Shaping a nanobody against Kurthia alkylhydroperoxidase

A glutamate on a helix of Kurthia alkylhydroperoxidase, the target here, is surrounded by side chains of the starting nanobody, some aromatic, some polar and some positively charged. Beside it lies a largely nonpolar surface with further charged residues along its edges.

Target sequence: MTPFQQLLSFDLTVQSLWGKMSEVLEKDNHLSADLKEEVRKTLAQENGCLYCKAKGKPNPRLYDEKMAVCTGYAEAFLKSKGQTPLAVTEVLNDYLTKEEKDELLAFICFITASQYLGALHQLQPIISK

Starting nanobody: QVQLQESGGGLVQPGGSLRLSCAASGRTLSTATTSWFRQAPGKEREFVAVAIWVYGRTFYADSVQGRFTVSRDDAKNTVYLQMNSLKPEDTAVYYCAIRVRYSGRPPYRYWGQGTQVTVSS

This is the structural model for those sequences.
């Protein structure tokens, strides 16, 4: 059981469903798992969860156009706190199918909720001696 | 209809610089993304840079990071690729591109005609 999973021990059904949602959203689907991991890392830089941030930094050297657009959207989301200007969202329409866009938005929201939970609990990175 | 026209290519020695231009009509580049690609003979077209103007972000391929810079002139609806410290491996036809969404269809990419950059001693 990860330190994050322990935060949900108040209800084993909630813990299980949160974990299943995480598994489903993080694997390859309309968007690749690699792309979504870069989005997760981008969000983790600013959402306040030190445990989440410690799992890695974004690596823009590896980006193609789609990764650049998706991670850039995540950065704009962080600045606007969900009130992302229409012009910013319309960039997604130039690069993503509807299914890819819907998946990206759901992923961003789910990851943000998870990272806020870690931040609110002040979850710390695992430090080995 | 979107039209893109590249210019500014040419022959340059290693270590030299060139500034490519991409002039657009039919769409304002300041609200769009603008991408640069290049294609060397016998190779696949490869990503060079993308500027996402409404995000205020630009991303570069690892091979050009720190040497190439994208900028724009909104009054001229023109995007520039400043290429410094050019190497023989930068020799290619350079294309600017934008994507346009059509209702109910995957986004379509418009390309310019390309401009040749040759880096040789």
């Amino acid at each position: 059981m990860t330190p994050f999973q322990q935060l949900l021990s108040f209800d084993l059904t909630v813990q299980s469903l949160w974990g299943k949602m995480s598994e489903v959203l993080e694997k390859d689907n309309h968007l690749s798992a690699d792309l979504k991991e870069e989005v997760r890392k981008t969000l983790a830089q600013e959402n306040g969860c030190l445990y989440c941030k410690a799992k890695g930094k974004p690596n823009p050297r590896l980006y193609d156009e789609k990764m650049a657009v998706c991670t850039g959207y995540a950065e704009a989301f962080l600045k606007s706190k969900g009130q992302t200007p229409l012009a910013v969202t319309e960039v997604l329409n130039d690069y993503l199918t509807k299914e890819e866009k819907d998946e990206l938005l759901a992923f961003i929201c789910f990851i943000t909720a998870s990272q806020y939970l870690g931040a609110l609990h002040q979850l710390q990175p695992i430090i080995s001696k | 209809q979107v039209q893109l026209q590249e210019s500014g290519g040419g022959l340059v020695q290693p270590g030299g610089s060139l500034r490519l231009s991409c002039a657009a009509s039919g769409r304002t580049l300041s609200t769009a993304t603008t991408s640069w690609f290049r294609q060397a003979p016998g190779k696949e077209r490869e990503f060079v840079a993308v500027a996402i103007w409404v995000y205020g972000r630009t991303f570069y391929a690892d091979s050009v990071q720190g040497r190439f810079t994208v900028s724009r002139d909104d009054a001229k609806n023109t995007v520039y690729l400043q290429m410094n410290s050019l190497k023989p491996e930068d020799t290619a036809v350079y294309y600017c591109a934008i994507r346009v969404r059509y209702s109910g269809r995957p986004p379509y990419r418009y390309w310019g005609q390309g401009t040749q950059v040759t880096v040789s001693s």

Numbering runs sequentially along each chain, without an antibody scheme. The glutamate is the target's Glu65, and the nanobody reaches the site through its framework and its three binding loops, CDR1 to CDR3. All structures and binding changes here come from a computer model, not from laboratory measurement. Each trial is compared with the working design, the best one up to that point.

Trial 1. What does phenylalanine do in place of Pro107, a CDR3 residue of the binder that rests against the target's Asp94? Result: The design is less likely to bind, by the model, and the edit is dropped. Phe107 finds no lasting contact, the pose shifts, and the binder's Ser35 and Phe37 lose touch with the target's Glu65. The large ring probably does not fit here.

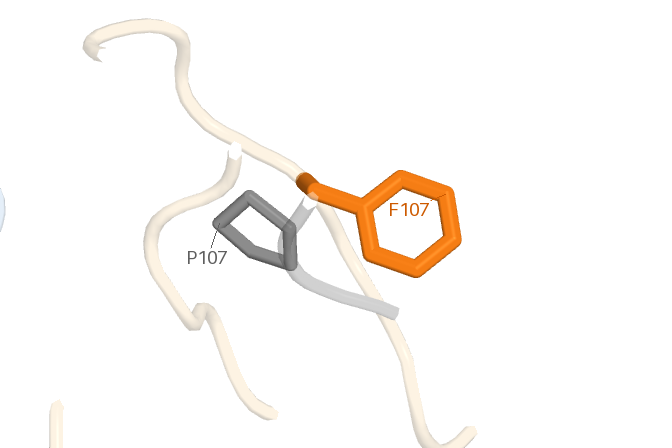
Phenylalanine in place of Pro107, with the old binder laid onto the new pose and no target residue near enough to draw; close-ups show old side chains in gray, new ones in orange and target residues in blue. Dashes in these pictures mark polar contacts in a single prediction; only those that persist from model to model count as bonds in the text.

Trial 2. How does alanine fare in place of the binder's Pro107, against the same target Asp94? Result: Predicted binding is about the same, so proline stays. Ala107 still touches Asp94, which suggests that a small side chain is enough and the proline ring is not essential.

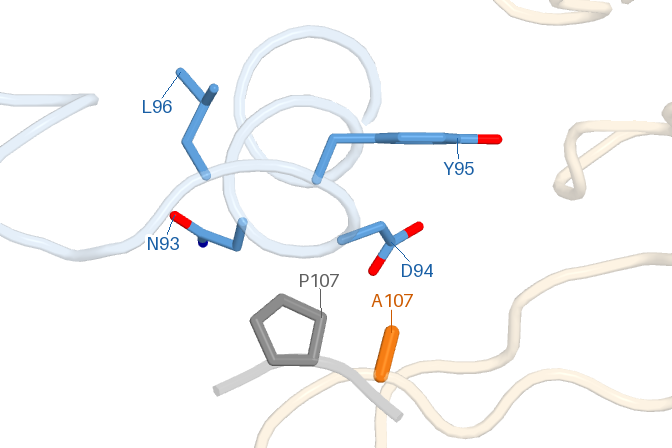
Alanine in place of Pro107, beside the target's Asn93, Asp94 and Tyr95.

Trial 3. What follows from lysine in place of Arg57 together with methionine in place of Arg99? The binder's Arg57, in CDR2, forms a salt bridge with the target's Glu75. Its Arg99, in CDR3, forms one with the target's Glu65 and lies against Asp94 and Tyr95. Result: The pair is expected to help, and both edits enter the working design. Lys57 keeps the bridge and also nestles against Glu75. Met99 gives up its bridge but keeps the other contacts. An uncharged chain may suit the tyrosine ring, but neither edit can be credited alone.

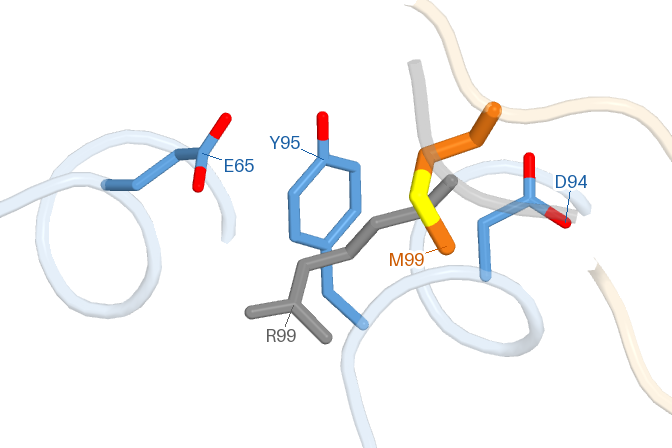
Methionine in place of Arg99, with the target's Glu65, Asp94 and Tyr95.

Trial 4. What happens with glutamine in place of the binder's Lys57, the salt-bridge partner of the target's Glu75? Result: The model makes binding far less likely, and lysine stays. Gln57 hydrogen-bonds to Glu75 and touches the target's Gly72, but a neutral amide seems a poor substitute for the positive charge that both arginine and lysine supply.

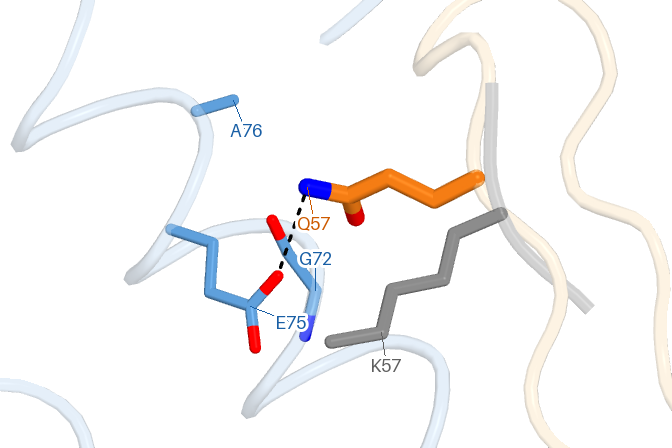
Glutamine in place of Lys57, near the target's Gly72 and Glu75.

Trial 5. What does leucine bring in place of the binder's Pro107, next to the target's Asp94? Result: It is expected to hurt and is set aside. Leu107 keeps the contact, but the binder's Thr33 loses its hydrogen bond to the target's Tyr95, and the binder's Tyr55 leaves the target's Val69. As with phenylalanine, extra bulk appears to disturb the fit elsewhere.

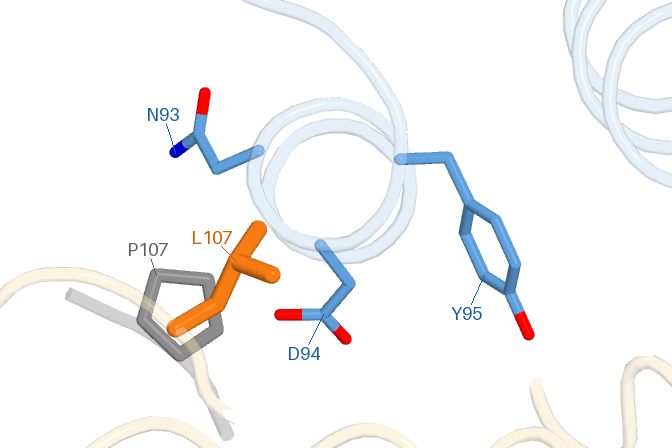
Leucine in place of Pro107, with the target's Asn93, Asp94 and Tyr95.

Trial 6. How does methionine serve in place of Phe59, a binder CDR2 residue lying against the target's Pro60, Tyr63 and Ala68? Result: This design is less likely to bind, by the model, so the edit is discarded. Met59 misses Pro60, and the salt bridge from the binder's Asp62 to the target's Arg61 disappears. A long, flexible chain may support this edge less firmly.

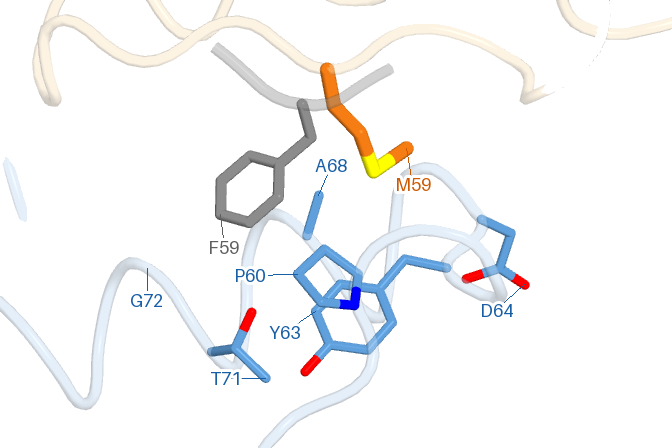
Methionine in place of Phe59, near the target's Pro60, Tyr63 and Ala68.

Trial 7. What comes of glycine in place of the binder's Tyr55? This CDR2 tyrosine lies among the target's Val69, Gly72, Tyr73, Val88 and Val91 and hydrogen-bonds to the Val69 backbone. Result: The edit is expected to hurt badly and is dropped. The model can no longer place the binder with confidence. Glycine probably leaves this nonpolar patch uncovered, and it may also loosen the loop.

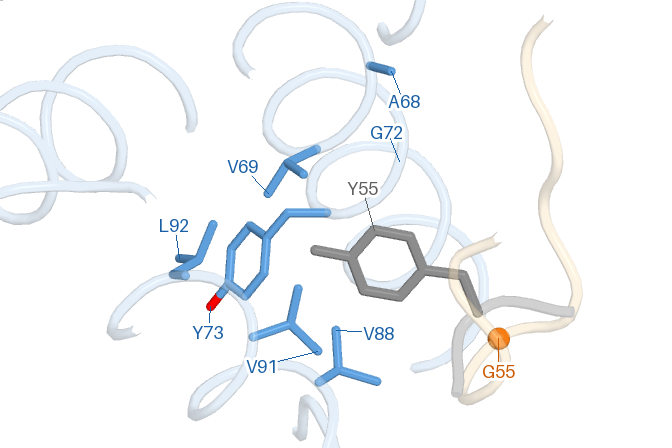
Glycine in place of Tyr55, with the target's Val69, Gly72, Tyr73, Val88 and Val91.

Trial 8. What is the effect of phenylalanine in place of the binder's Ile52, which meets the target's Ala68, Val69 and Val91 from CDR2? Result: Binding becomes less likely, by the model, and isoleucine remains. Phe52 keeps those contacts and reaches the target's Tyr95, but the binder's Thr33 loses its hydrogen bond to that tyrosine. The ring may crowd its neighbours.

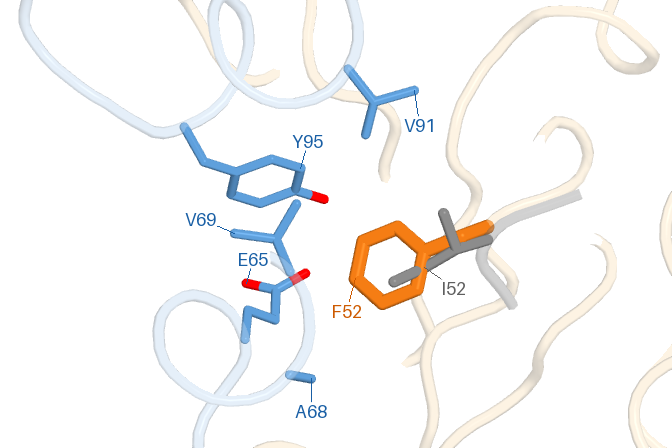
Phenylalanine in place of Ile52, among the target's Ala68, Val69, Val91 and Tyr95.

Trial 9. How does serine compare in place of the binder's Arg101, a CDR3 residue that now forms a salt bridge with the target's Asp94? Result: The model sees little difference, and arginine is retained. Ser101 hydrogen-bonds to Asp94 instead, so a neutral polar partner seems adequate for this aspartate.

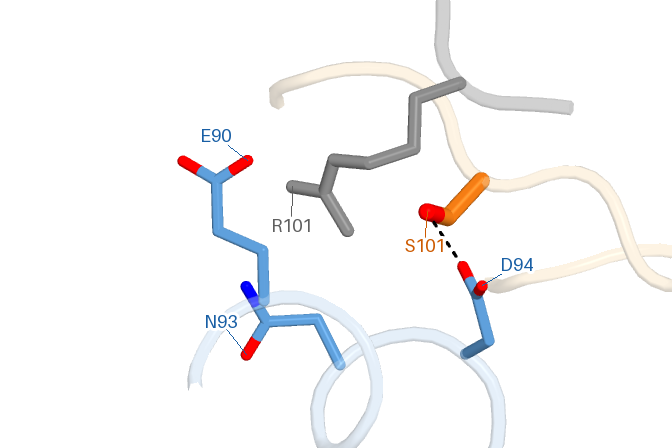
Serine in place of Arg101, near the target's Asn93 and Asp94.

Trial 10. What does arginine do in place of the binder's Tyr55, over the target's Val69, Gly72, Tyr73, Val88 and Val91? Result: The design is far less likely to bind, by the model, and is abandoned. No reliable arrangement of the complex emerges. A charged group is probably costly to bury among these largely nonpolar residues.

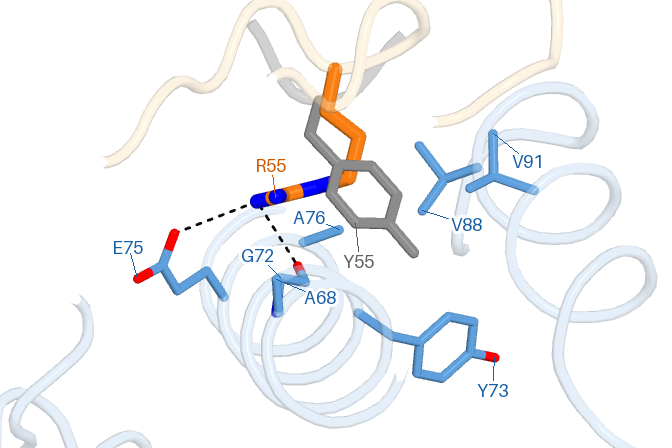
Arginine in place of Tyr55, near the target's Gly72, Tyr73, Val88 and Val91.

Trial 11. What happens with arginine in place of Val54 and leucine in place of Arg101? The binder's Val54, in CDR2, touches the target's Ala87 and Val88, while its Arg101 pairs with the target's Asp94. Result: Together they are expected to hurt greatly, and neither is kept. The binder's position becomes uncertain. One edit brings charge to a nonpolar surface and the other takes a polar partner from an acid, so either or both could be responsible.

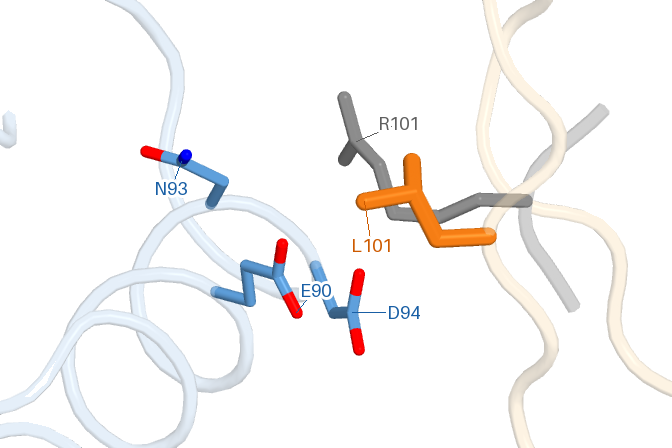
Leucine in place of Arg101, near the target's Glu90, Asn93 and Asp94.

Trial 12. What changes with isoleucine in place of the binder's Val50, a CDR2 residue against the target's Glu65? Result: The model rates binding as more likely, and Ile50 joins the working design. It still touches Glu65, while the binder's Thr33 loses its hydrogen bond to the target's Tyr95. The added carbon may fill spare room, though the contacts do not explain the gain.

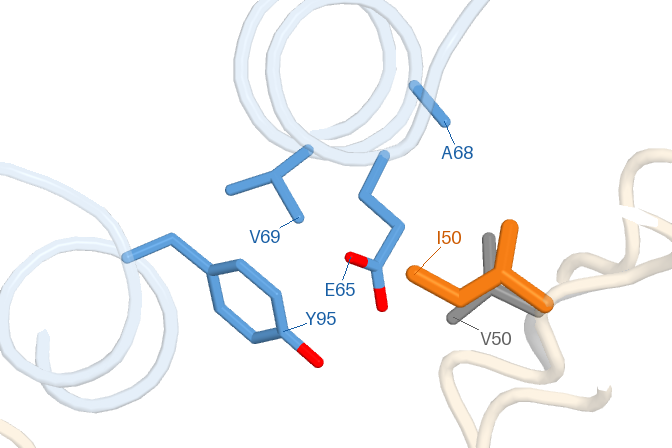
Isoleucine in place of Val50, with the target's Glu65, Val69 and Tyr95.

Trial 13. What follows from proline in place of the binder's Tyr102, a CDR3 residue with no consistent target contact? Result: The edit is expected neither to help nor to hurt, and tyrosine stays. Pro102 also makes no lasting contact, which probably explains the tolerance. Elsewhere, the binder's Tyr55 moves its hydrogen bond from the backbone of the target's Val69 to that of Val88.

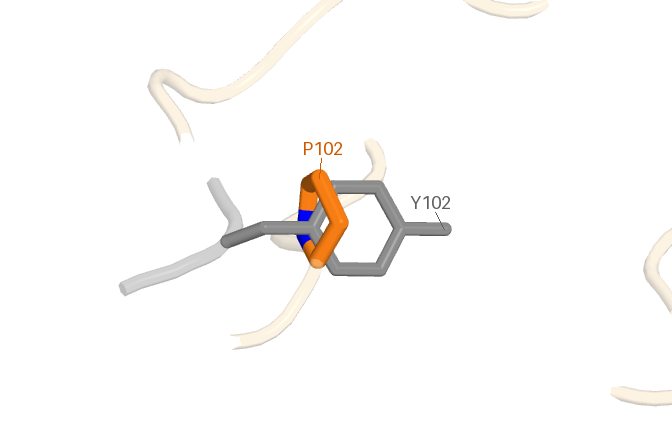
Proline in place of Tyr102, with no target residue near enough to draw.

Trial 14. How does isoleucine fare in place of the binder's Tyr55, which spans the target's Val69, Gly72, Tyr73, Val88 and Val91 and bonds to the Val69 backbone? Result: The design is more likely to bind, by the model, and Ile55 is carried forward. It touches only Gly72 and Val88, and the binder's Ile52 loses some contacts. However, the binder's Thr33 regains its hydrogen bond to the target's Tyr95, and Phe47 reaches the target's Asp64. A compact nonpolar side chain may cover the patch while letting the binder settle better.

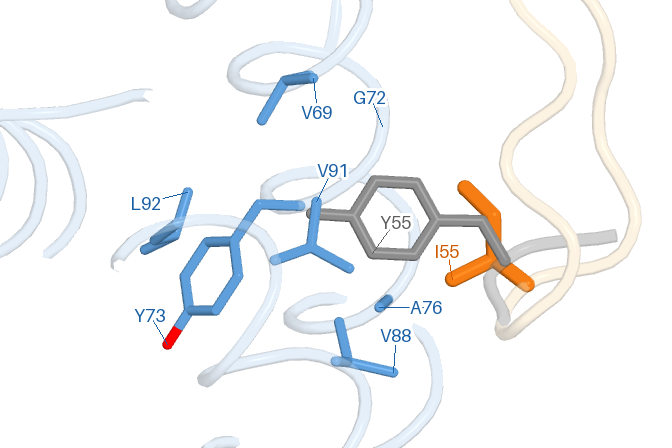
Isoleucine in place of Tyr55, with the target's Val69, Gly72 and Val88.

Trial 15. What does valine do in place of the binder's Phe59, against the target's Pro60, Tyr63 and Ala68? Result: It is expected to help and enters the working design. Val59 keeps Tyr63 and Ala68, the binder's Ile52 returns to Ala68, and its Lys57 gains a hydrogen bond to the target's Thr71. Methionine also gave up Pro60, so the difference may lie in valine's short, branched shape letting its neighbours draw closer.

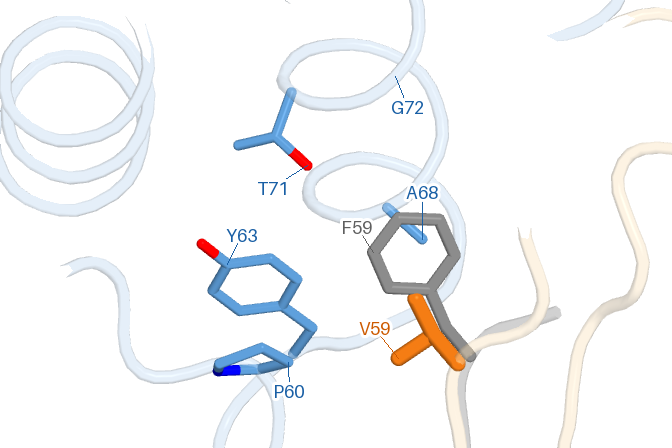
Valine in place of Phe59, near the target's Tyr63, Ala68 and Thr71.

Trial 16. What is the effect of alanine in place of the binder's Ile55, which touches the target's Gly72 and Val88? Result: By the model, binding is less likely, so isoleucine stays. Ala55 reaches Val88 but not Gly72. A methyl group seems too small to cover the patch, which fits the outcome with glycine.

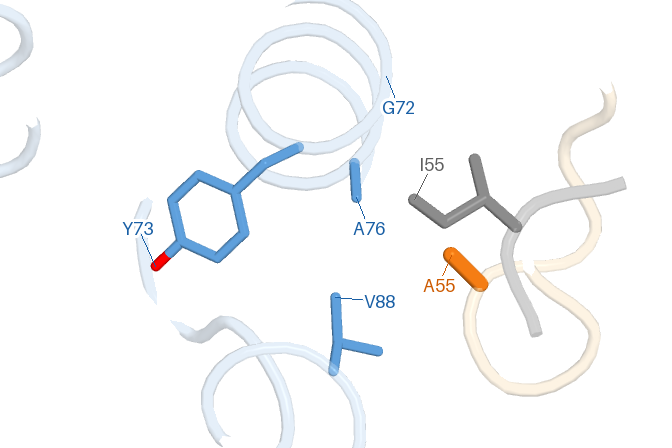
Alanine in place of Ile55, with the target's Gly72 and Val88.

Trial 17. How does leucine serve in place of the binder's Ile52, now against the target's Ala68 and Val69? Result: The edit is expected to hurt and is dropped. Leu52 keeps only Val69. The binder's Thr33 loses its hydrogen bond to the target's Tyr95, and Arg101 its salt bridge to the target's Asp94. Leucine matches isoleucine in size, so the position of the branch probably matters.

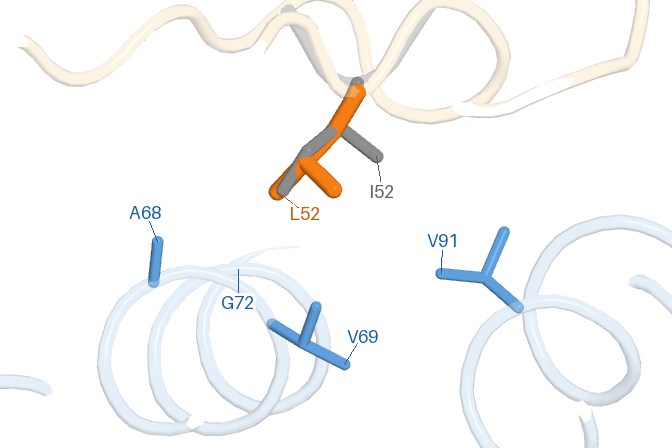
Leucine in place of Ile52, near the target's Ala68, Val69 and Val91.

Trial 18. What comes of leucine in place of the binder's Arg109, a CDR3 residue in a salt bridge with the target's Glu65? Result: The design is far less likely to bind, by the model, and arginine stays. The model finds no dependable placement for the binder. With Arg99 already replaced, this edit probably leaves the enclosed glutamate without a balancing charge.

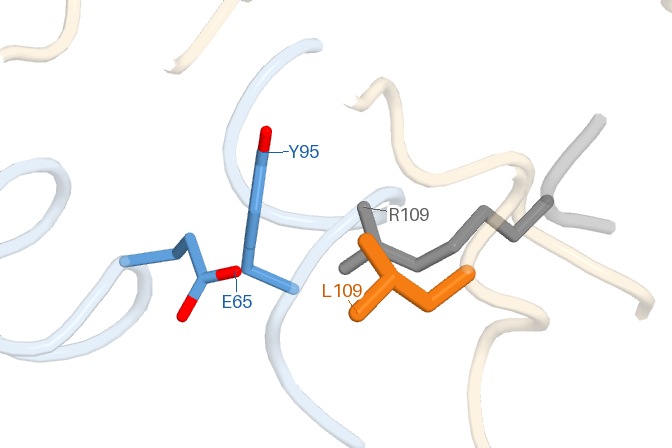
Leucine in place of Arg109, with the target's Glu65 and Tyr95.

The best design overall is the one from trial 15, carrying Ile50, Ile55, Lys57, Val59 and Met99. By the model, it is far more likely to bind than the starting nanobody, and its interface is predicted with confidence.

Final nanobody: QVQLQESGGGLVQPGGSLRLSCAASGRTLSTATTSWFRQAPGKEREFVAIAIWVIGKTVYADSVQGRFTVSRDDAKNTVYLQMNSLKPEDTAVYYCAIMVRYSGRPPYRYWGQGTQVTVSS

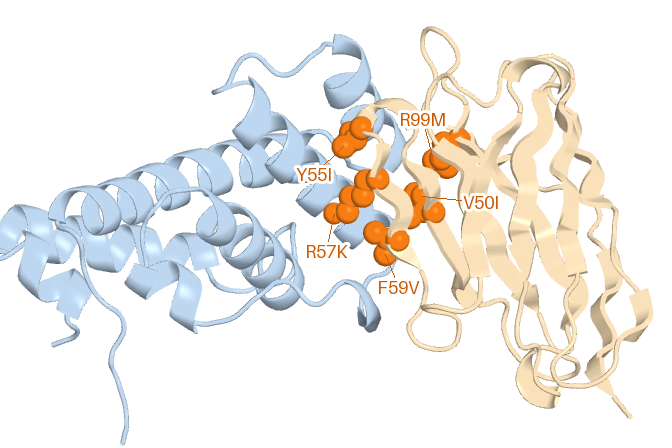
The whole final complex, with the target in pale blue, the binder in pale orange and the side chains that differ from the start as orange spheres.

What does this target want from a binder? The predictions favor positive partners for the target's Glu65 and Glu75, supplied by the binder's Arg109 and Lys57. Around Glu65, the binder's Ser35 adds a hydrogen bond, and Phe37, Phe47 and Ile50 provide close packing. The target's Tyr95 meets the binder's Thr33 and Met99, while its Asp94 accepts arginine or serine at binder position 101.

Across the target's Tyr63, Ala68, Val69, Gly72 and Val88, the predictions favor compact, branched nonpolar side chains: isoleucine at binder positions 52 and 55, and valine at 59. They weigh against removing the charge at 57 or 109, putting a charged or tiny residue at 55, using leucine or phenylalanine at 52 or methionine at 59, and adding bulk at 107.